# Antibody substitutions against a GntR family regulator

The target is a DNA-binding GntR family transcriptional regulator from Micromonosporaceae.

Target sequence: MSPYSSIYERIADEMAARIASGEFAPGAKLPTRAELCAEYEVSDFVADRVFLTLKLRGLTETVPGRGVYVKKV

Starting antibody Fv, each chain numbered sequentially: VH: QVQLVQSGAEVKKPGASVKVSCKASGYTFTSKLINWMRQAPGQGLEWMGWINPKDGQITYADKFQGRVTFTLDTSISTAYMELSRLRSDDTAVYYCARGSGGAYSGIFGYWGQGTLVTVSS VL: DVVMTQSPLSLPVTLGQPASISCRSSQSLQLVPGLIVLHWYLQKPGQSPQLLIYLNSYRFSGVPDRFSGSGSGTDFTLKISRVEAEDVGVYYCMQSLQSPFTFGQGTKLEIK

All structures and binding outcomes here are computed predictions, not measurements.

## 1. Heavy-chain A103P, light-chain F101Y

Heavy-chain Ala103 grazes target Arg18, Glu23 and Glu39, while light-chain Phe101 rests against target Ser21. This mutant's predicted grip is looser than that of its parent, the starting antibody, which stays. No reliable pose emerges to explain why, though proline may constrain CDR-H3 unfavorably.

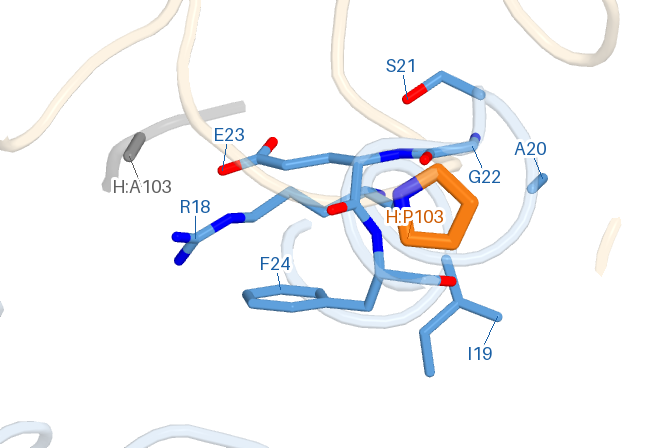
Heavy-chain A103P laid onto the parent's pose, with the old side chain gray, the new one orange and target Arg18 through Phe24 blue. Throughout, dashed lines are the polar contacts of just the one model drawn; the discussion ignores those that don't recur across predictions.

## 2. Heavy-chain Y104N, light-chain V32E

Heavy-chain Tyr104 lies against target Glu14 and Arg18, and light-chain Val32 against target Arg57. Following these substitutions, predicted binding is reduced, so neither is kept. The pose is uncertain, but either polar replacement could sacrifice nonpolar packing.

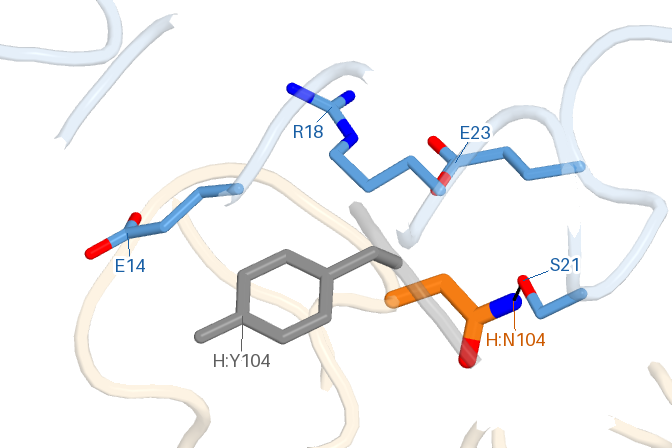
Heavy-chain Y104N with target Glu14, Arg18, Ser21 and Glu23.

## 3. Heavy-chain S105P, light-chain L97E

Heavy-chain Ser105 hydrogen-bonds to target Ser21 and, through backbone, to Glu23. Light-chain Leu97 skims target Ala20 and Ser21. Our model estimates that the pair greatly diminishes binding, and the parent stands. No dependable pose results. Proline lacks both serine's hydroxyl and its backbone NH, a plausible cost, although the glutamate may also contribute.

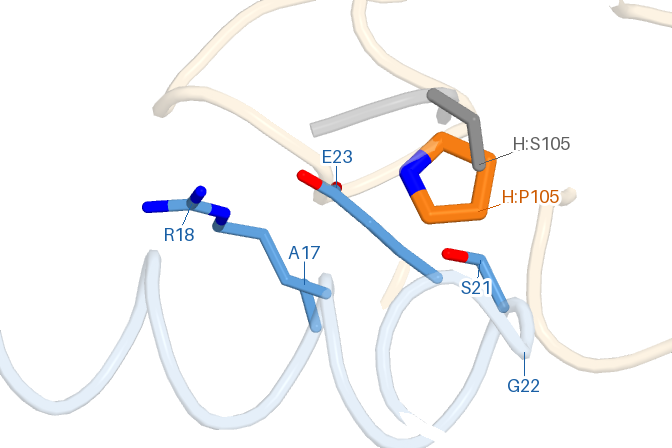
Heavy-chain S105P laid onto the parent's pose, near target Ser21 and Glu23.

## 4. Heavy-chain Y104A

This time Tyr104, the CDR-H3 ring against target Glu14 and Arg18, changes alone. The mutant's predicted grip is tighter, and it becomes the parent.

Alanine retains the packing against Arg18 but not Glu14, and light-chain Tyr58 loses touch with target Tyr4. Lost contacts don't explain a gain, but a methyl group may fit beside this target helix more comfortably than a ring.

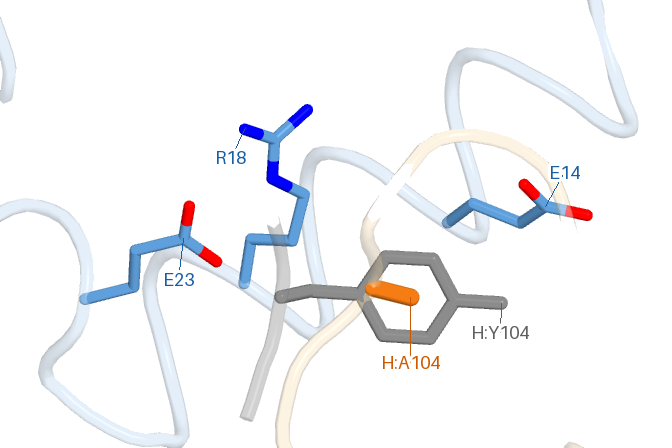
Heavy-chain Y104A with target Glu14, Arg18 and Glu23.

## 5. Heavy-chain I107W

Ile107 in CDR-H3 only just reaches target Ala17. Following I107W, computed binding is reduced, so isoleucine stays. Tryptophan presses against target Glu14 and Ala17, but heavy-chain Trp50 loses its contact with target Gly22. The added bulk may nudge the antibody out of position.

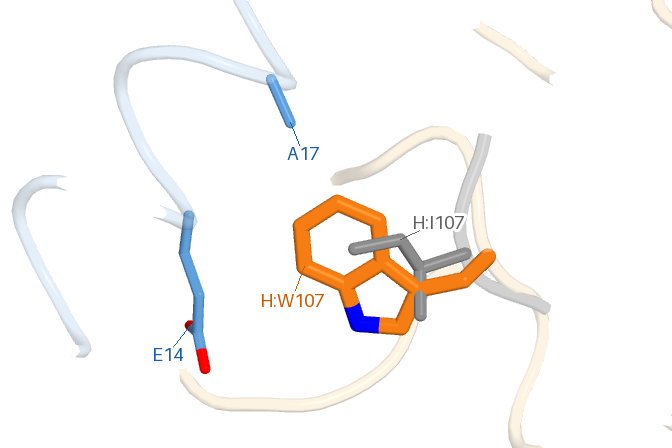
Heavy-chain I107W with target Glu14 and Ala17.

## 6. Light-chain Y54S and S57R

Framework residue Tyr54 packs against target Glu14 and hydrogen-bonds to it, while Ser57 in CDR-L2 has no steady partner. Our model estimates that the pair leaves binding about the same, and the parent is retained.

Light-chain Ser54 makes no lasting contact, and heavy-chain Ala103 loses a backbone hydrogen bond to target Arg18. The new arginine forms a salt bridge with target Asp13, which may offset those losses.

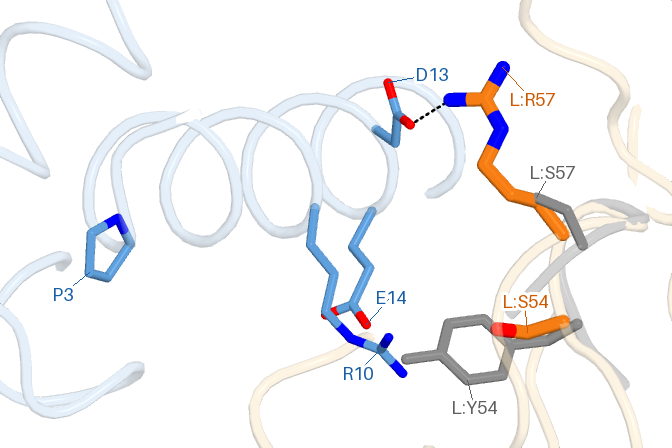
Light-chain Y54S and S57R with target Arg10, Asp13 and Glu14.

## 7. Heavy-chain A103V, light-chain V32Y

In the parent, heavy-chain Ala103 makes a backbone hydrogen bond to target Arg18, and light-chain Val32 nestles against target Arg57 and Leu59. The mutant's predicted grip is far looser, and it is dropped.

The backbone bond switches to target Glu14, and the tyrosine packs only against target Leu59. Either larger side chain could be crowding its site.

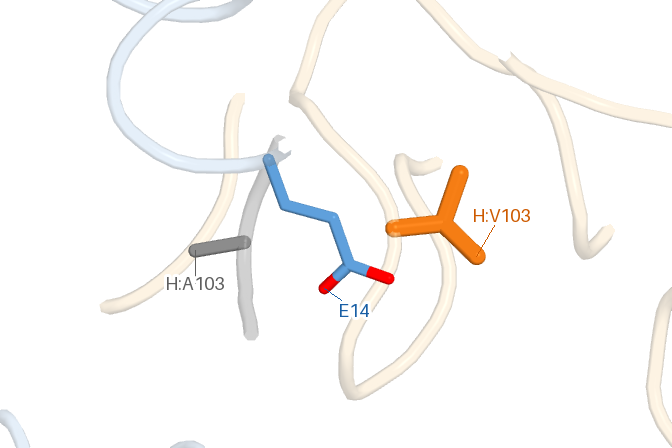
Heavy-chain A103V near target Glu14, with the parent laid onto the mutant's pose.

## 8. Light-chain L35P

Leu35 in CDR-L1 leans on target Asp13. Following L35P, predicted binding is essentially unaltered, so the parent stays.

Proline keeps that contact, while light-chain Pro33 and Val37 gain packing against target Arg57 and Ala17, respectively. Meanwhile, light-chain Val32 lets go of target Arg57 and Leu59, and heavy-chain Trp50 of target Gly22. The trade appears to be even.

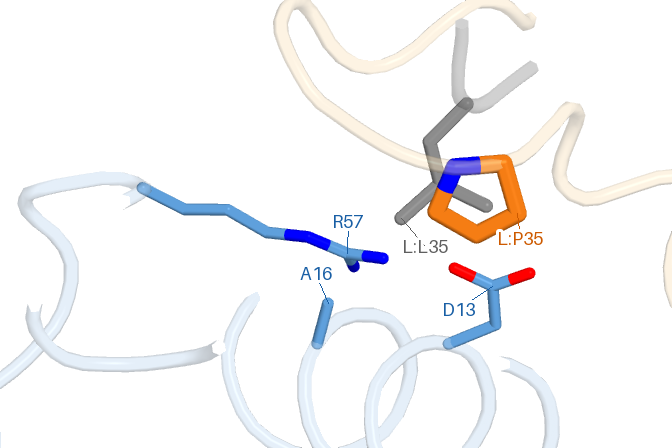
Light-chain L35P with target Asp13, Ala16 and Arg57.

## 9. Heavy-chain L33I and A103G

Leu33 in CDR-H1 sits against target Glu23, and Ala103 in CDR-H3 has its backbone bond to target Arg18. Our model estimates that the pair boosts binding, and both substitutions carry forward.

Isoleucine still meets Glu23, while glycine loses the bond and merely brushes target Arg18, Glu23 and Glu39. These contacts don't account for the gain. Glycine's flexibility might ease the loop's fit, but neither substitution can be credited alone.

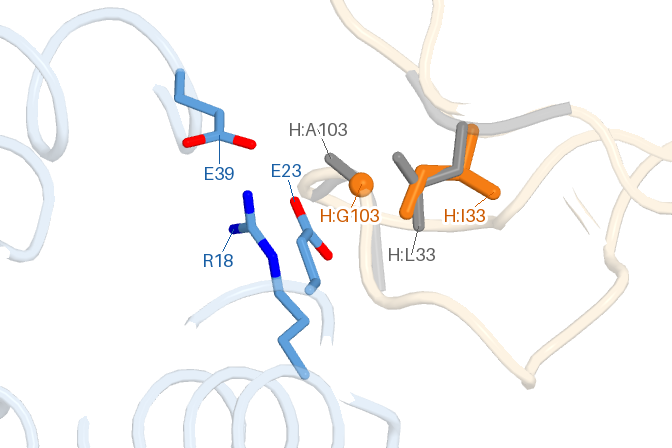
Heavy-chain L33I and A103G with target Arg18, Glu23 and Glu39.

## 10. Heavy-chain G102W, light-chain S96Y

Heavy-chain Gly102 makes backbone hydrogen bonds to target Glu14, Arg18 and Tyr40, while light-chain Ser96 grazes target Ser21. This mutant's modelled grip is much looser, leaving the parent in place.

Tryptophan packs against Glu14 and Tyr40 without those bonds, and the new tyrosine meets Ser21. Extra packing probably cannot replace the close backbone approach that glycine allows, though either substitution could be responsible.

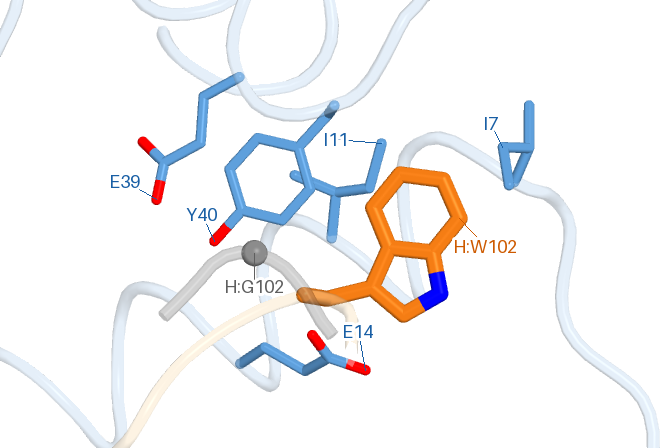
Heavy-chain G102W with target Glu14, Glu39 and Tyr40.

## 11. Heavy-chain A104D, light-chain L97F

Heavy-chain Ala104 rests on target Arg18, and light-chain Leu97 lightly touches target Ala20. Following these substitutions, predicted binding is sharply reduced, and both are discarded. With no trustworthy pose, the cause is open: aspartate might be repelled by nearby target glutamates, or phenylalanine might not fit.

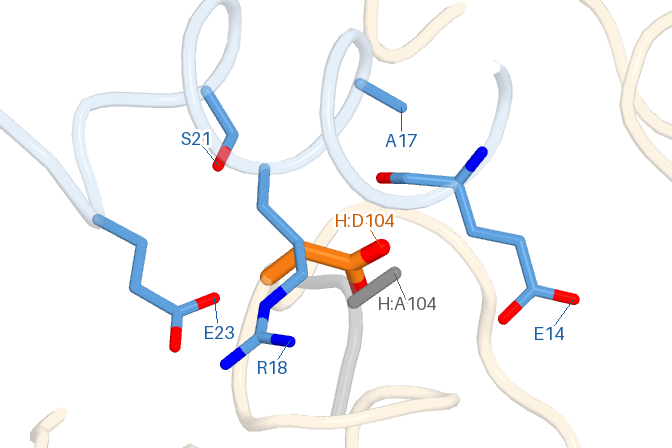
Heavy-chain A104D laid onto the parent's pose, near target Glu14, Arg18 and Glu23.

## 12. Light-chain V32T and Y58H

Val32 contacts target Arg57 and Leu59. Tyr58 in CDR-L2 lies across target Arg10 and Asp13, hydrogen-bonding to the latter. Our model estimates that the pair greatly diminishes binding, so the parent remains.

Threonine scarcely reaches Leu59, and histidine keeps only Arg10. Likely costs include a polar group beside leucine and a ring too short to reach Asp13, in unknown proportions.

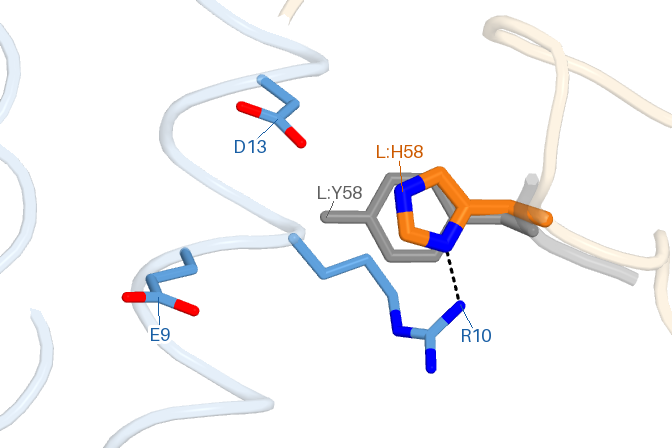
Light-chain Y58H with target Glu9, Arg10 and Asp13.

## 13. Heavy-chain W50L and S105R

Trp50 in CDR-H2 covers target loop residues Gly22 and Glu23, while Ser105 in CDR-H3 hydrogen-bonds to target Ser21. The mutant's computed grip is far looser, and it is set aside.

Leucine makes no steady contact, and arginine lies against Ser21 and Glu23 without the hydrogen bond. Losing the broad ring, the small hydroxyl or both probably undermines this patch.

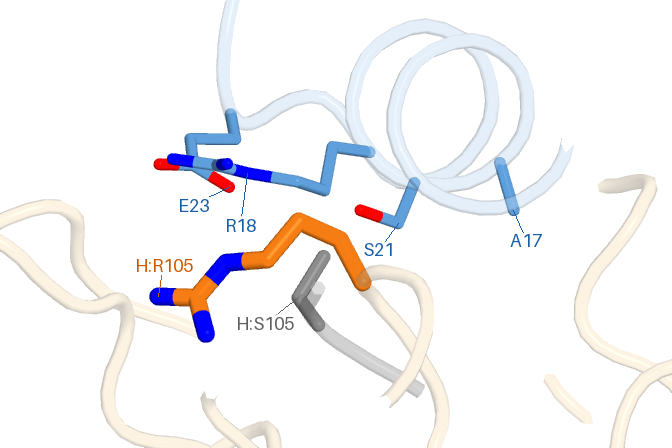
Heavy-chain S105R with target Ala17, Arg18, Ser21 and Glu23.

## 14. Heavy-chain Q57R, light-chain V37I

Heavy-chain Gln57 skims target Gly22 and Glu23, and light-chain Val37 has no stable target contact. Following these substitutions, predicted binding is enhanced, making this mutant the parent.

Arginine hydrogen-bonds to the backbone of Gly22 and Glu23, and isoleucine packs against target Ala17. Extra reach may help in both places, bringing hydrogen-bond donors to a loop and nonpolar surface to a helix, but the contributions cannot be separated.

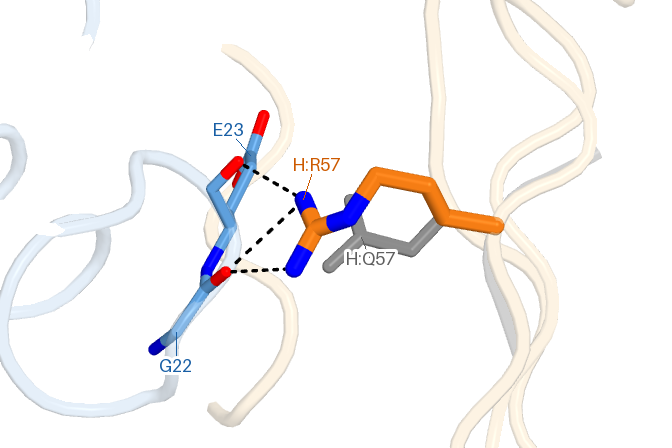
Heavy-chain Q57R with target Gly22 and Glu23.

## 15. Light-chain F101S

Phe101 in CDR-L3 rests against target Ser21. Our model estimates that F101S leaves binding about the same, and phenylalanine is retained. The new serine has no steady target contact, suggesting that the ring's packing adds little.

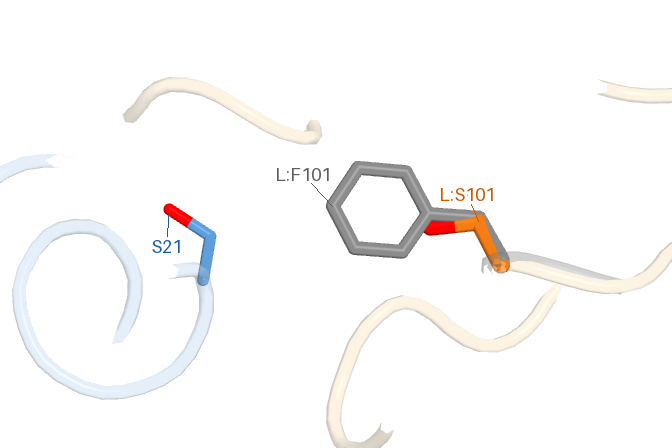
Light-chain F101S with target Ser21.

## The best design

Mutant 14 is the best overall, with far better predicted binding than the start. It carries heavy-chain L33I, Q57R, A103G and Y104A, plus light-chain V37I.

Its sequence: VH: QVQLVQSGAEVKKPGASVKVSCKASGYTFTSKIINWMRQAPGQGLEWMGWINPKDGRITYADKFQGRVTFTLDTSISTAYMELSRLRSDDTAVYYCARGSGGGASGIFGYWGQGTLVTVSS VL: DVVMTQSPLSLPVTLGQPASISCRSSQSLQLVPGLIILHWYLQKPGQSPQLLIYLNSYRFSGVPDRFSGSGSGTDFTLKISRVEAEDVGVYYCMQSLQSPFTFGQGTKLEIK

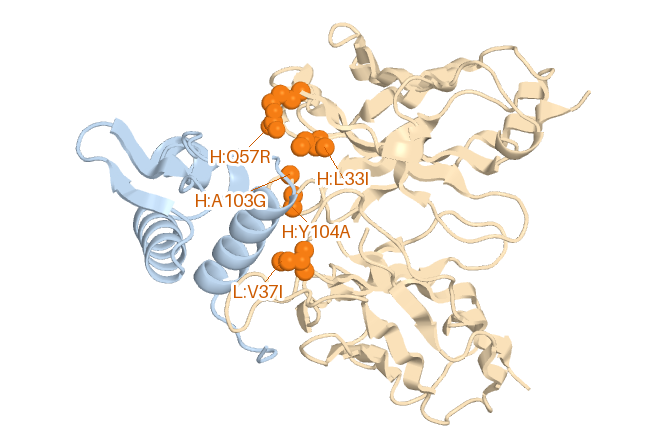
The final complex, with the target pale blue, the antibody pale orange and side chains that differ from the start as orange spheres.

## What this target wants

The predictions favor small residues in heavy-chain CDR-H3: Gly102 for backbone bonding to target Arg18, Gly103 beside it, Ala104 for compact packing and Ser105 for a hydrogen bond to target Ser21. Only Ala104 shows a benefit in isolation. At the target's Gly22–Glu23 loop, they favor heavy-chain Ile33 and aromatic Trp50 for packing, with a long hydrogen-bond donor at heavy-chain position 57.

On the light chain, the favored design sets nonpolar Leu31 and Ile37 against the target's helical alanines, and Val32 against target Arg57 and Leu59. Light-chain Tyr54 and Tyr58 hydrogen-bond to target Glu14 and Asp13, respectively, flanked by light-chain Leu35 and Leu55. Light-chain positions 35 and 101 tolerate some change.

The predictions disfavor large rings at heavy-chain positions 104 and 107. Paired substitutions also argue, less directly, against bulk or proline at heavy-chain 103 and 105, bulk at 102, polar replacements at 104, and giving up light-chain Val32 or Tyr58.